# Shaping an antibody Fv against holo-[acyl-carrier-protein] synthase

The target is holo-[acyl-carrier-protein] synthase from Actinomycetes: MPPTAPGPELLVRPGVDVLCLGELDRLTTRPWFLRYAYSDRELGLAGALGPARRREFLAARFAAKEAVAKALGRGFGRGLAPRHIEIDRRDDGRPEVRLIGPATAHAARVGAITVSISHKNGVAVAVALAHLRPE

The starting antibody Fv is: VH: EVTLKESGPALVKPTQTLTLTCTFSGFSLSASRYTVGWIRQPPGKALEWLANIEYDDEKSYNPSLKNRLTISKDTSKNQVVLTMTNMDPVDTATYYCARLWMGAEFVWGQGTMVTVSS VL: DIQMTQSPSSLSASVGDRVTITCLASEDVDDLLAWYQQKPGKAPKLLIYAADELESGVPSRFSGSGSGTDYTLTISSLQPEDFATYYCQQYDSRRWTFGGGTKVEIK

Predicted structure:
Amino acid sequence: MPPTAPGPELLVRPGVDVLCLGELDRLTTRPWFLRYAYSDRELGLAGALGPARRREFLAARFAAKEAVAKALGRGFGRGLAPRHIEIDRRDDGRPEVRLIGPATAHAARVGAITVSISHKNGVAVAVALAHLRPE
Amino acid sequence: EVTLKESGPALVKPTQTLTLTCTFSGFSLSASRYTVGWIRQPPGKALEWLANIEYDDEKSYNPSLKNRLTISKDTSKNQVVLTMTNMDPVDTATYYCARLWMGAEFVWGQGTMVTVSS
Amino acid sequence: DIQMTQSPSSLSASVGDRVTITCLASEDVDDLLAWYQQKPGKAPKLLIYAADELESGVPSRFSGSGSGTDYTLTISSLQPEDFATYYCQQYDSRRWTFGGGTKVEIK
């Protein structure tokens, strides 16, 4: 017998991004790219780190921003830049996603966004889950 | 060094479908953070954007042509493909592919001339 | 789509002249604007990206400026090899759009 019906409709959208840590090396030496891709808060946090940790920090945050954008179903452009998806750190050390500036247009349809970041062997992976409100 | 090479027919008859292929060397389409676009230029006229495909397969089309265009990529062949249906003599142009990487770095192909005539 | 209005459509200038070309976007493009030089029979050559960033190998007489919706390409002292058609392009949108071009001719 076939199943009677599928389970409740899932209102969670995943987004995944993979980044080799070295991919941003040239661009992160450019002030315009840093201001394009990162918020002032994120740049402040990065500035407190040594070079190796800063490289990892910037790459991991960039991957996380891409993962969040995918989970929202929205590419960058038309006023939305990676800096508008801010990846902060909670008191317990977990990453926290904040939508700022033009990204706040998505806030009404989003109940929560969670992100997890890991890296190994020079590769960063970010996974985002967007918990969308019903339309 | 990253290079892009457009390939396809030089001559197409009206009503036929044009298929163009952009082949990458020195860059893998399995990478992230790129956009590949197709642009055309009729003889003596301005550049006209046709379509884009993102690394995550998101696609965009010129609204005036969107019912005629399909863009796709094959990462195993390192190729991006554009098809354009119902060709007309006004579609005679040089067709280019271009890649934007990391929001900053453009590379263009040399272009391929397509003539549409009987 | 974001419309790009480029002016003038053509201009005549002499070697050594300062040339300016204007590009107006219908919406704020967040400095994600490129300038290209194109000579007959050739693919466009990138000059400026991110509104004011000079591409590697491009002479310093080329510069970009502007923000928001108003952008300018300047050639500080025109050289014989600079007679060409120039295009602006926004890439803030996934749907790229180009200006209509400015043909720079010998006076």

The site is largely helical. Leu19, Leu24, Leu27, Trp32, Phe33, Tyr36 and Phe62 offer nonpolar surface. Asp17, Glu23 and Glu66 supply negative charge, while Arg26, Arg30, Lys70, Arg83 and the loop residue Arg78 supply positive charge.

Binder residues are always marked VH or VL, and unmarked residues belong to the target. Numbering runs sequentially along each chain. All structures and outcomes here are computed rather than measured, and real binding may differ.

## The VH CDR3 loop and its surroundings

VH Met102 lies against Glu23, Leu24 and Leu27. Is predicted binding worse or better with phenylalanine in its place?

Better, and this variant becomes the current lead. The ring keeps those contacts and also reaches Leu19 and Phe62, so in this setting it probably helps by covering more nonpolar surface.

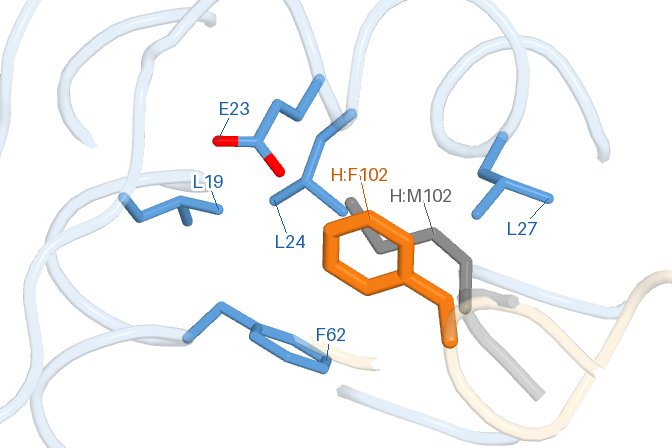
Phenylalanine (orange) in place of VH Met102 (gray), with target Leu19, Glu23, Leu24, Leu27 and Phe62 (blue). These views use one predicted model apiece and draw its polar contacts as dashes; the discussion ignores those that don't recur across predictions.

VH Gly103 has no steady partner on the target. Would phenylalanine in its place be a gain or a loss?

A large predicted gain, and the edit is carried forward. The ring meets Tyr36 and Phe62, probably filling space that glycine leaves empty. That seems to outweigh losing the VH Phe102 contact with Leu19 and the hydrogen bonds from VL Tyr49 to Arg30 and from VL Asp92 to the Gly79 backbone.

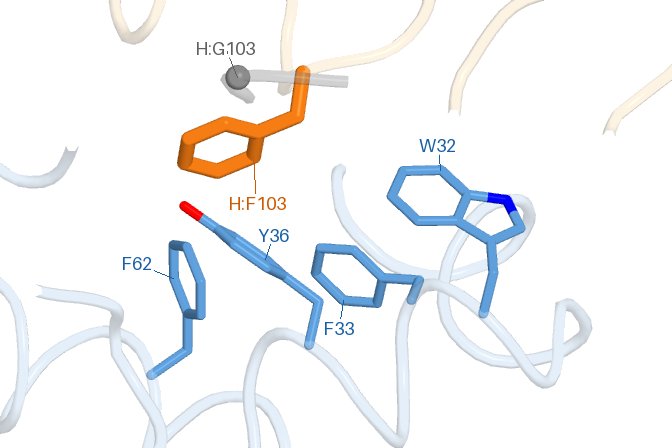
Phenylalanine in place of VH Gly103, with target Trp32, Phe33, Tyr36 and Phe62.

VH Ala104 and the framework residue VL Tyr49 both rest against Trp32. Would a variant with methionine in place of each improve on the current lead?

No, the prediction is a setback, and neither edit stays. VH Met104 reaches Leu27, Arg30, Trp32 and Phe33, but VL Met49 finds no lasting contact, and VH Phe103 trades Phe62 for Phe76. Disturbed aromatic packing may be the cost, though the edits cannot be judged separately.

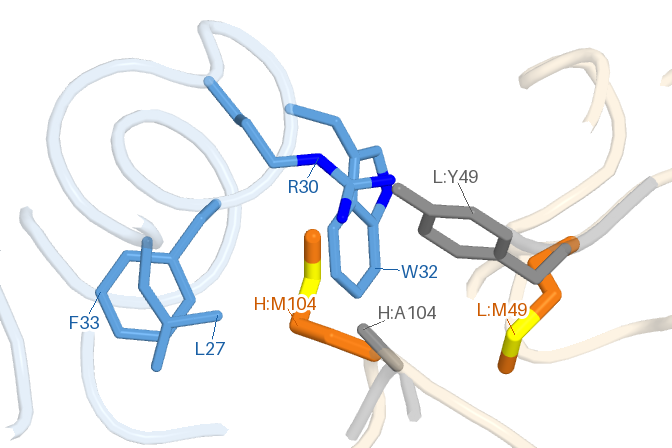
Methionine in place of VH Ala104 and VL Tyr49, with target Leu27, Arg30, Trp32 and Phe33.

Should isoleucine in place of VH Phe103, which touches Tyr36 and Phe62, go into affinity maturation?

It is optional: computed binding seems unaffected, and the lead keeps phenylalanine. Isoleucine settles against Trp32, Phe33 and Tyr36, and VL Tyr49 regains its hydrogen bond to Arg30. A branched hydrophobic side chain apparently serves about as well as a ring.

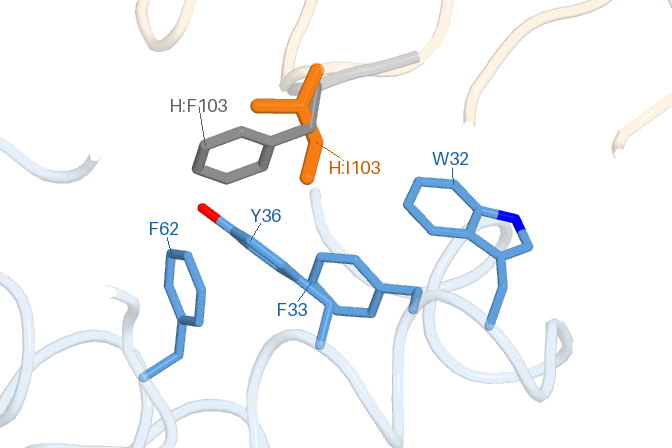
Isoleucine in place of VH Phe103, with target Trp32, Phe33, Tyr36 and Phe62.

## The VL loops facing Tyr36 and Arg78

In CDR3, VL Asp92 sits against Gly77 and hydrogen-bonds to the Arg78 backbone. Does a variant with glycine in its place outperform the current lead?

No, it is predicted to underperform and is set aside. Glycine only grazes Gly77 and Arg78, and VL Ile2 loses contact with Arg78. A more flexible loop with no side chain here probably fits the target less snugly.

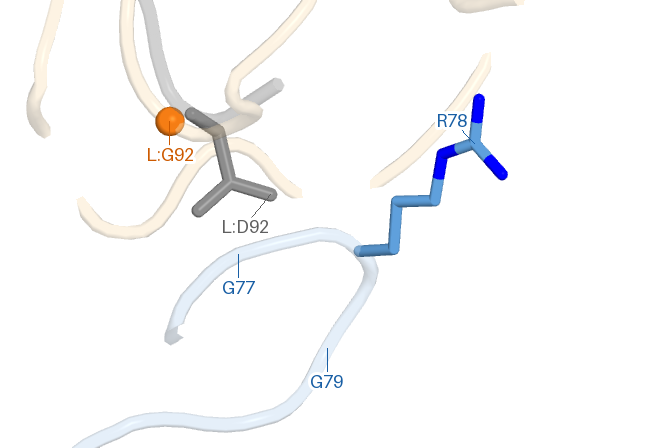
Glycine in place of VL Asp92, with target Gly77, Arg78 and Gly79.

VL Leu32, in CDR1, leans on Tyr36. Would tryptophan in its place compromise the binder's hold?

Yes, severely in the prediction, so leucine stays. The tryptophan cannot be placed with confidence, leaving no contacts to explain the result. Its double ring may simply be too bulky.

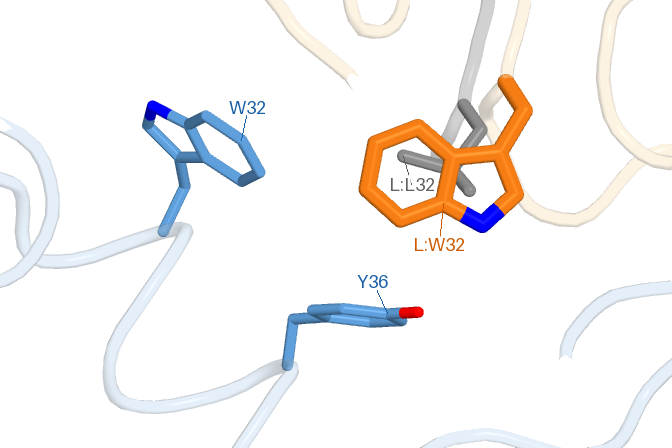
Tryptophan in place of VL Leu32, with target Trp32 and Tyr36.

VL Ser93, in CDR3, touches Arg78. Is modelled binding worse or better with aspartate in its place?

Better, and this variant takes over as the current lead. Aspartate keeps the contact and adds a salt bridge to Arg78, while VH Arg33 gains packing against Glu66. Placing negative charge beside the arginine is the likely benefit.

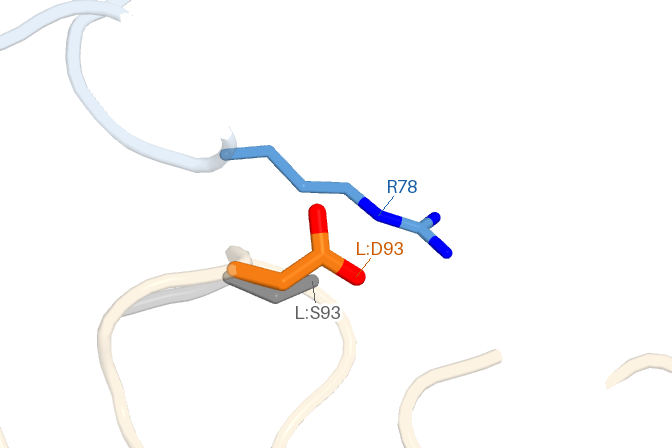
Aspartate in place of VL Ser93, with target Arg78.

## Polar and aromatic contacts across both chains

VH Asp56, in CDR2, makes no steady contact, while VH Ala104 touches Trp32. Would glutamate in place of VH Asp56, together with serine in place of VH Ala104, be a gain or a loss?

A predicted gain, and both edits join the lead. VH Glu56 forms a salt bridge with Lys70. VH Ser104 only brushes Leu27, and VH Arg33 loses its packing against Glu66. Glutamate's longer reach is a plausible explanation, but neither edit is tested alone.

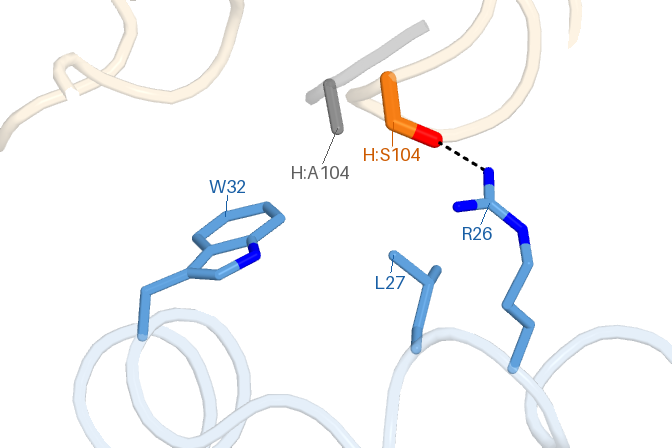
Serine in place of VH Ala104, with target Arg26, Leu27 and Trp32.

VL Asp92 still contacts Gly77 and the Arg78 backbone. Would a variant with tyrosine in its place improve on the current lead?

No, the computed setback is large, and aspartate remains. Tyrosine lies against Gly77 and Arg78 and hydrogen-bonds to the backbone of Gly79 and Leu80, while VH Ser104 meets Trp32. However, Arg78 loses its salt bridge with VL Glu27 and its contact with VL Ile2. Like glycine, tyrosine seems to upset the arrangement around this arginine.

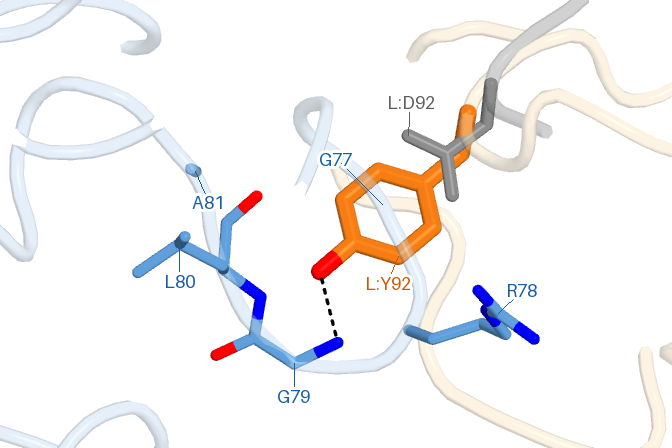
Tyrosine in place of VL Asp92, with target Gly77, Arg78, Gly79, Leu80 and Ala81.

VH Phe103 now nestles among Phe33, Tyr36 and Phe62. Should glycine in its place go into affinity maturation?

No, it is expected to undermine binding badly. Glycine holds none of those contacts, VL Asp30 leaves Tyr36, and VL Glu53 loses its salt bridge to Arg30. New links from VH Glu105 and VL Tyr49 to Arg30, and from VH Ser104 to Trp32, do not compensate. The aromatic patch apparently needs filling.

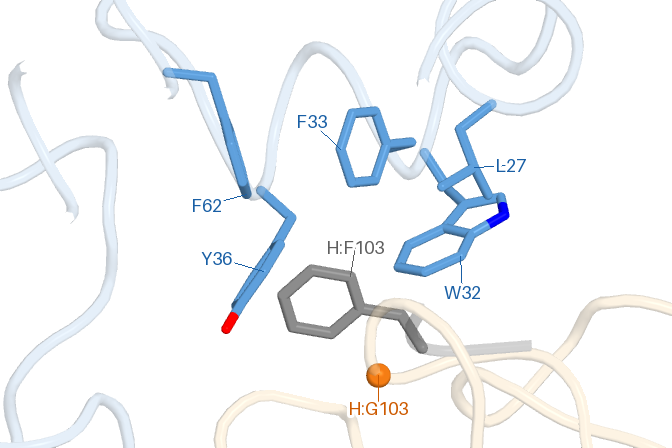
Glycine in place of VH Phe103, with target Leu27, Trp32, Phe33, Tyr36 and Phe62.

VL Leu32 touches Tyr36, while VL Glu53, in CDR2, pairs with Arg30 and rests on Trp32. Does a variant with histidine in place of VL Leu32 and tryptophan in place of VL Glu53 outperform the current lead?

No, it falls far short in the prediction and is dropped. Histidine contacts Trp32 and Tyr36, and tryptophan contacts Pro31 and Trp32, but the salt bridge is gone. VH Phe103 also loses Phe33, and VL Asp30 loses Tyr36. The missing charge, the more polar neighbour for Tyr36, or both could be responsible.

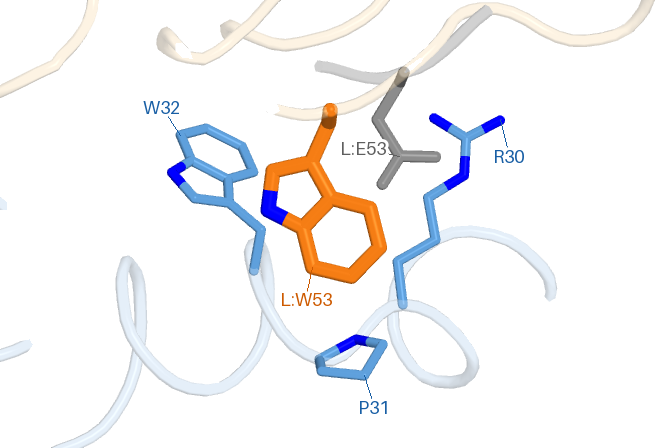
Tryptophan in place of VL Glu53, with target Arg30, Pro31 and Trp32.

## The surface around Glu23

VH Phe102 now spans Leu19, Glu23, Leu24, Leu27 and Phe62. Would methionine in its place compromise the hold?

Probably not: the modelled hold stays about the same, and the lead is unchanged. Methionine touches just Glu23 and Leu27, while VH Ser104 picks up Trp32. The ring's earlier advantage may have faded because VH Phe103 now supplies packing nearby.

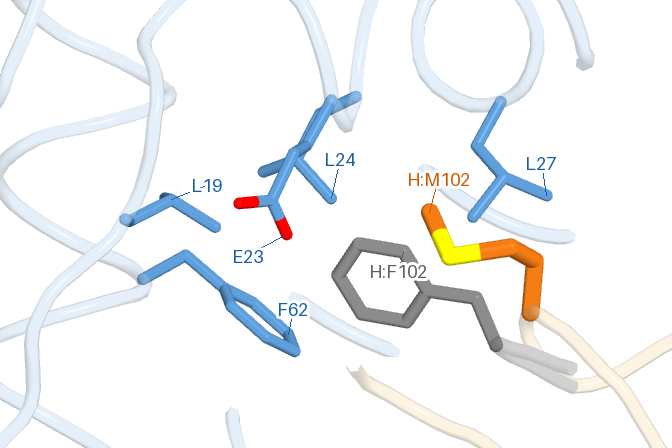
Methionine in place of VH Phe102, with target Leu19, Glu23, Leu24, Leu27 and Phe62.

VH Trp101, in CDR3, rests against Glu23. Is predicted binding worse or better with tyrosine in its place?

Neither, so tryptophan stays. The smaller ring scarcely reaches Glu23, which suggests that this contact contributes little.

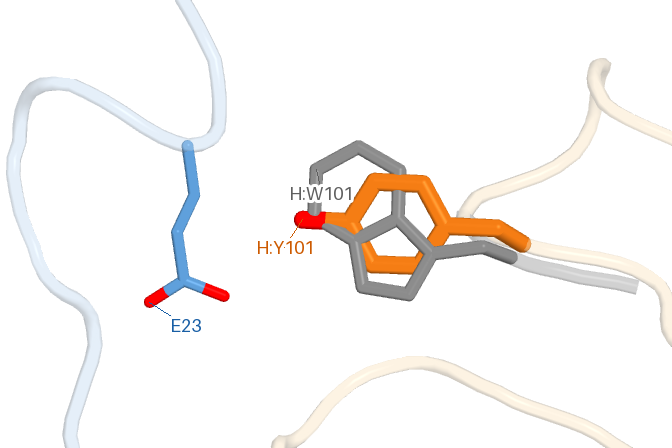
Tyrosine in place of VH Trp101, with target Glu23.

Would glycine in place of VH Phe102, whose ring meets Glu23, Phe62 and the nearby leucines, be a gain or a loss?

Neither one, by the prediction, and the lead stands. Glycine only skims Leu27, VH Ser104 gains Trp32, and VH Glu56 comes near the like-charged Asp17. These contacts do not explain why so much packing can be spared.

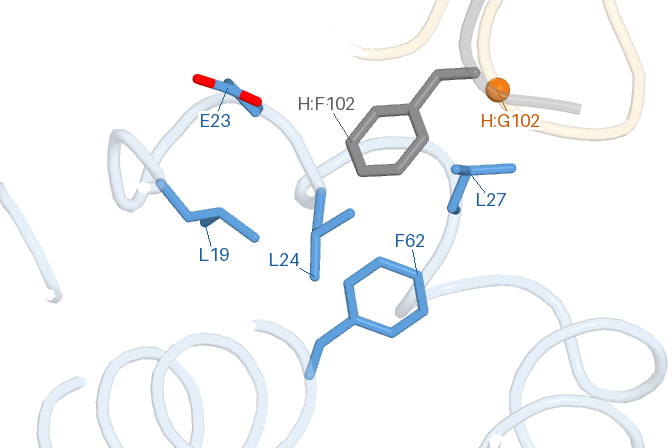
Glycine in place of VH Phe102, with target Leu19, Glu23, Leu24, Leu27 and Phe62.

In the CDR1 loops, VH Arg33 forms salt bridges with Asp17, Glu23 and Glu66 and hydrogen-bonds to the Val18 backbone, while VL Glu27 pairs with Arg78. Would glutamine in place of VH Arg33, with aspartate in place of VL Glu27, improve the current lead?

No, a setback is expected, and neither edit is kept. VL Asp27 still pairs with Arg78, but VH Gln33 touches only Phe62. VH Tyr55 gains a hydrogen bond to Glu66, yet VH Phe103 loses Phe33 and Phe62, and VH Glu56 approaches Asp17. Leaving the acidic cluster without its positive partner is a likely cause, though this variant does not isolate it.

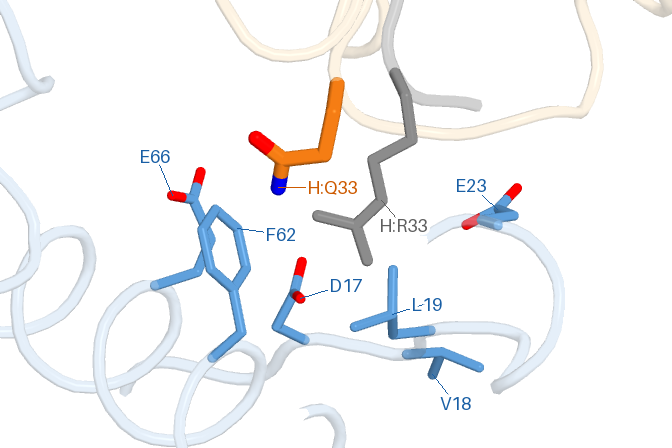
Glutamine in place of VH Arg33, with target Asp17, Val18, Leu19, Glu23, Phe62 and Glu66.

Should leucine in place of VH Phe102, which still covers Leu19, Glu23, Leu24, Leu27 and Phe62, go into affinity maturation?

It is optional, since predicted binding seems unaffected, and phenylalanine remains. Leucine contacts only Leu27, while VL Glu27 adds packing against Arg78. As with methionine and glycine, this lead appears to depend little on the side chain here.

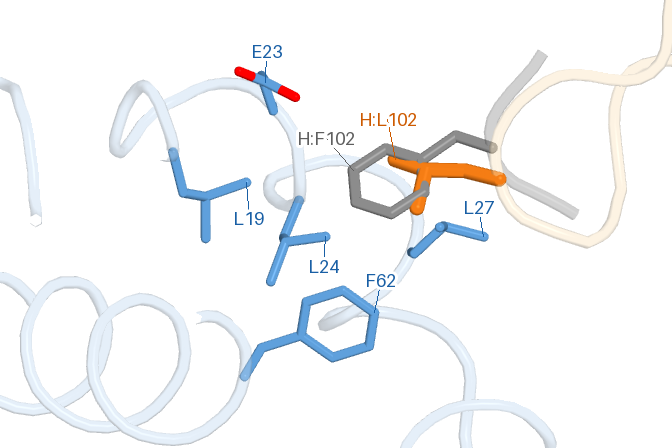
Leucine in place of VH Phe102, with target Leu19, Glu23, Leu24, Leu27 and Phe62.

## The whole interface

The best design of the series is: VH: EVTLKESGPALVKPTQTLTLTCTFSGFSLSASRYTVGWIRQPPGKALEWLANIEYEDEKSYNPSLKNRLTISKDTSKNQVVLTMTNMDPVDTATYYCARLWFFSEFVWGQGTMVTVSS VL: DIQMTQSPSSLSASVGDRVTITCLASEDVDDLLAWYQQKPGKAPKLLIYAADELESGVPSRFSGSGSGTDYTLTISSLQPEDFATYYCQQYDDRRWTFGGGTKVEIK

It differs from the start by VH Glu56, VH Phe102, VH Phe103, VH Ser104 and VL Asp93. Its predicted binding is far better, and its interface is modelled with confidence.

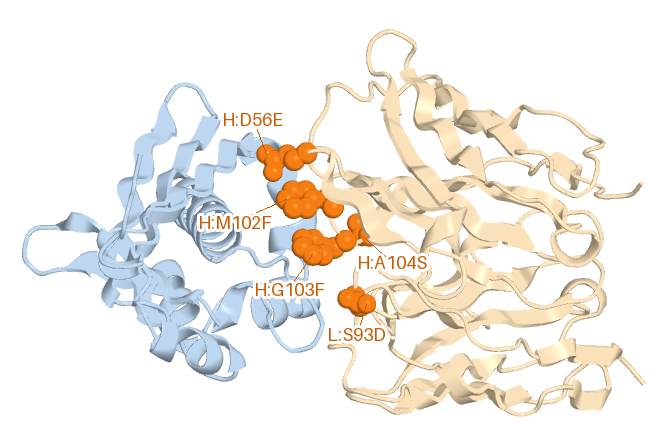
The final complex, with the target pale blue, the binder pale orange and side chains that differ from the start as orange spheres.

The predictions most clearly favor a substantial hydrophobic side chain at VH 103, either phenylalanine or isoleucine, against the aromatic patch around Tyr36. With the other edits present, VH 102 tolerates even glycine, and VH 101 accepts tyrosine.

Around that patch, they favor complementary charges. VL Glu27, VL Asp92 and VL Asp93 gather at Arg78, although the VL Asp93 salt bridge does not persist in the final model. VH Arg33 faces the acidic cluster, VH Glu56 reaches Lys70, and VL Glu53 pairs with Arg30, but support for these three comes only from paired edits.

The predictions argue against glycine at VH 103, glycine or tyrosine at VL 92, and tryptophan in place of the compact VL Leu32. They also caution against buying new packing at the expense of established salt bridges.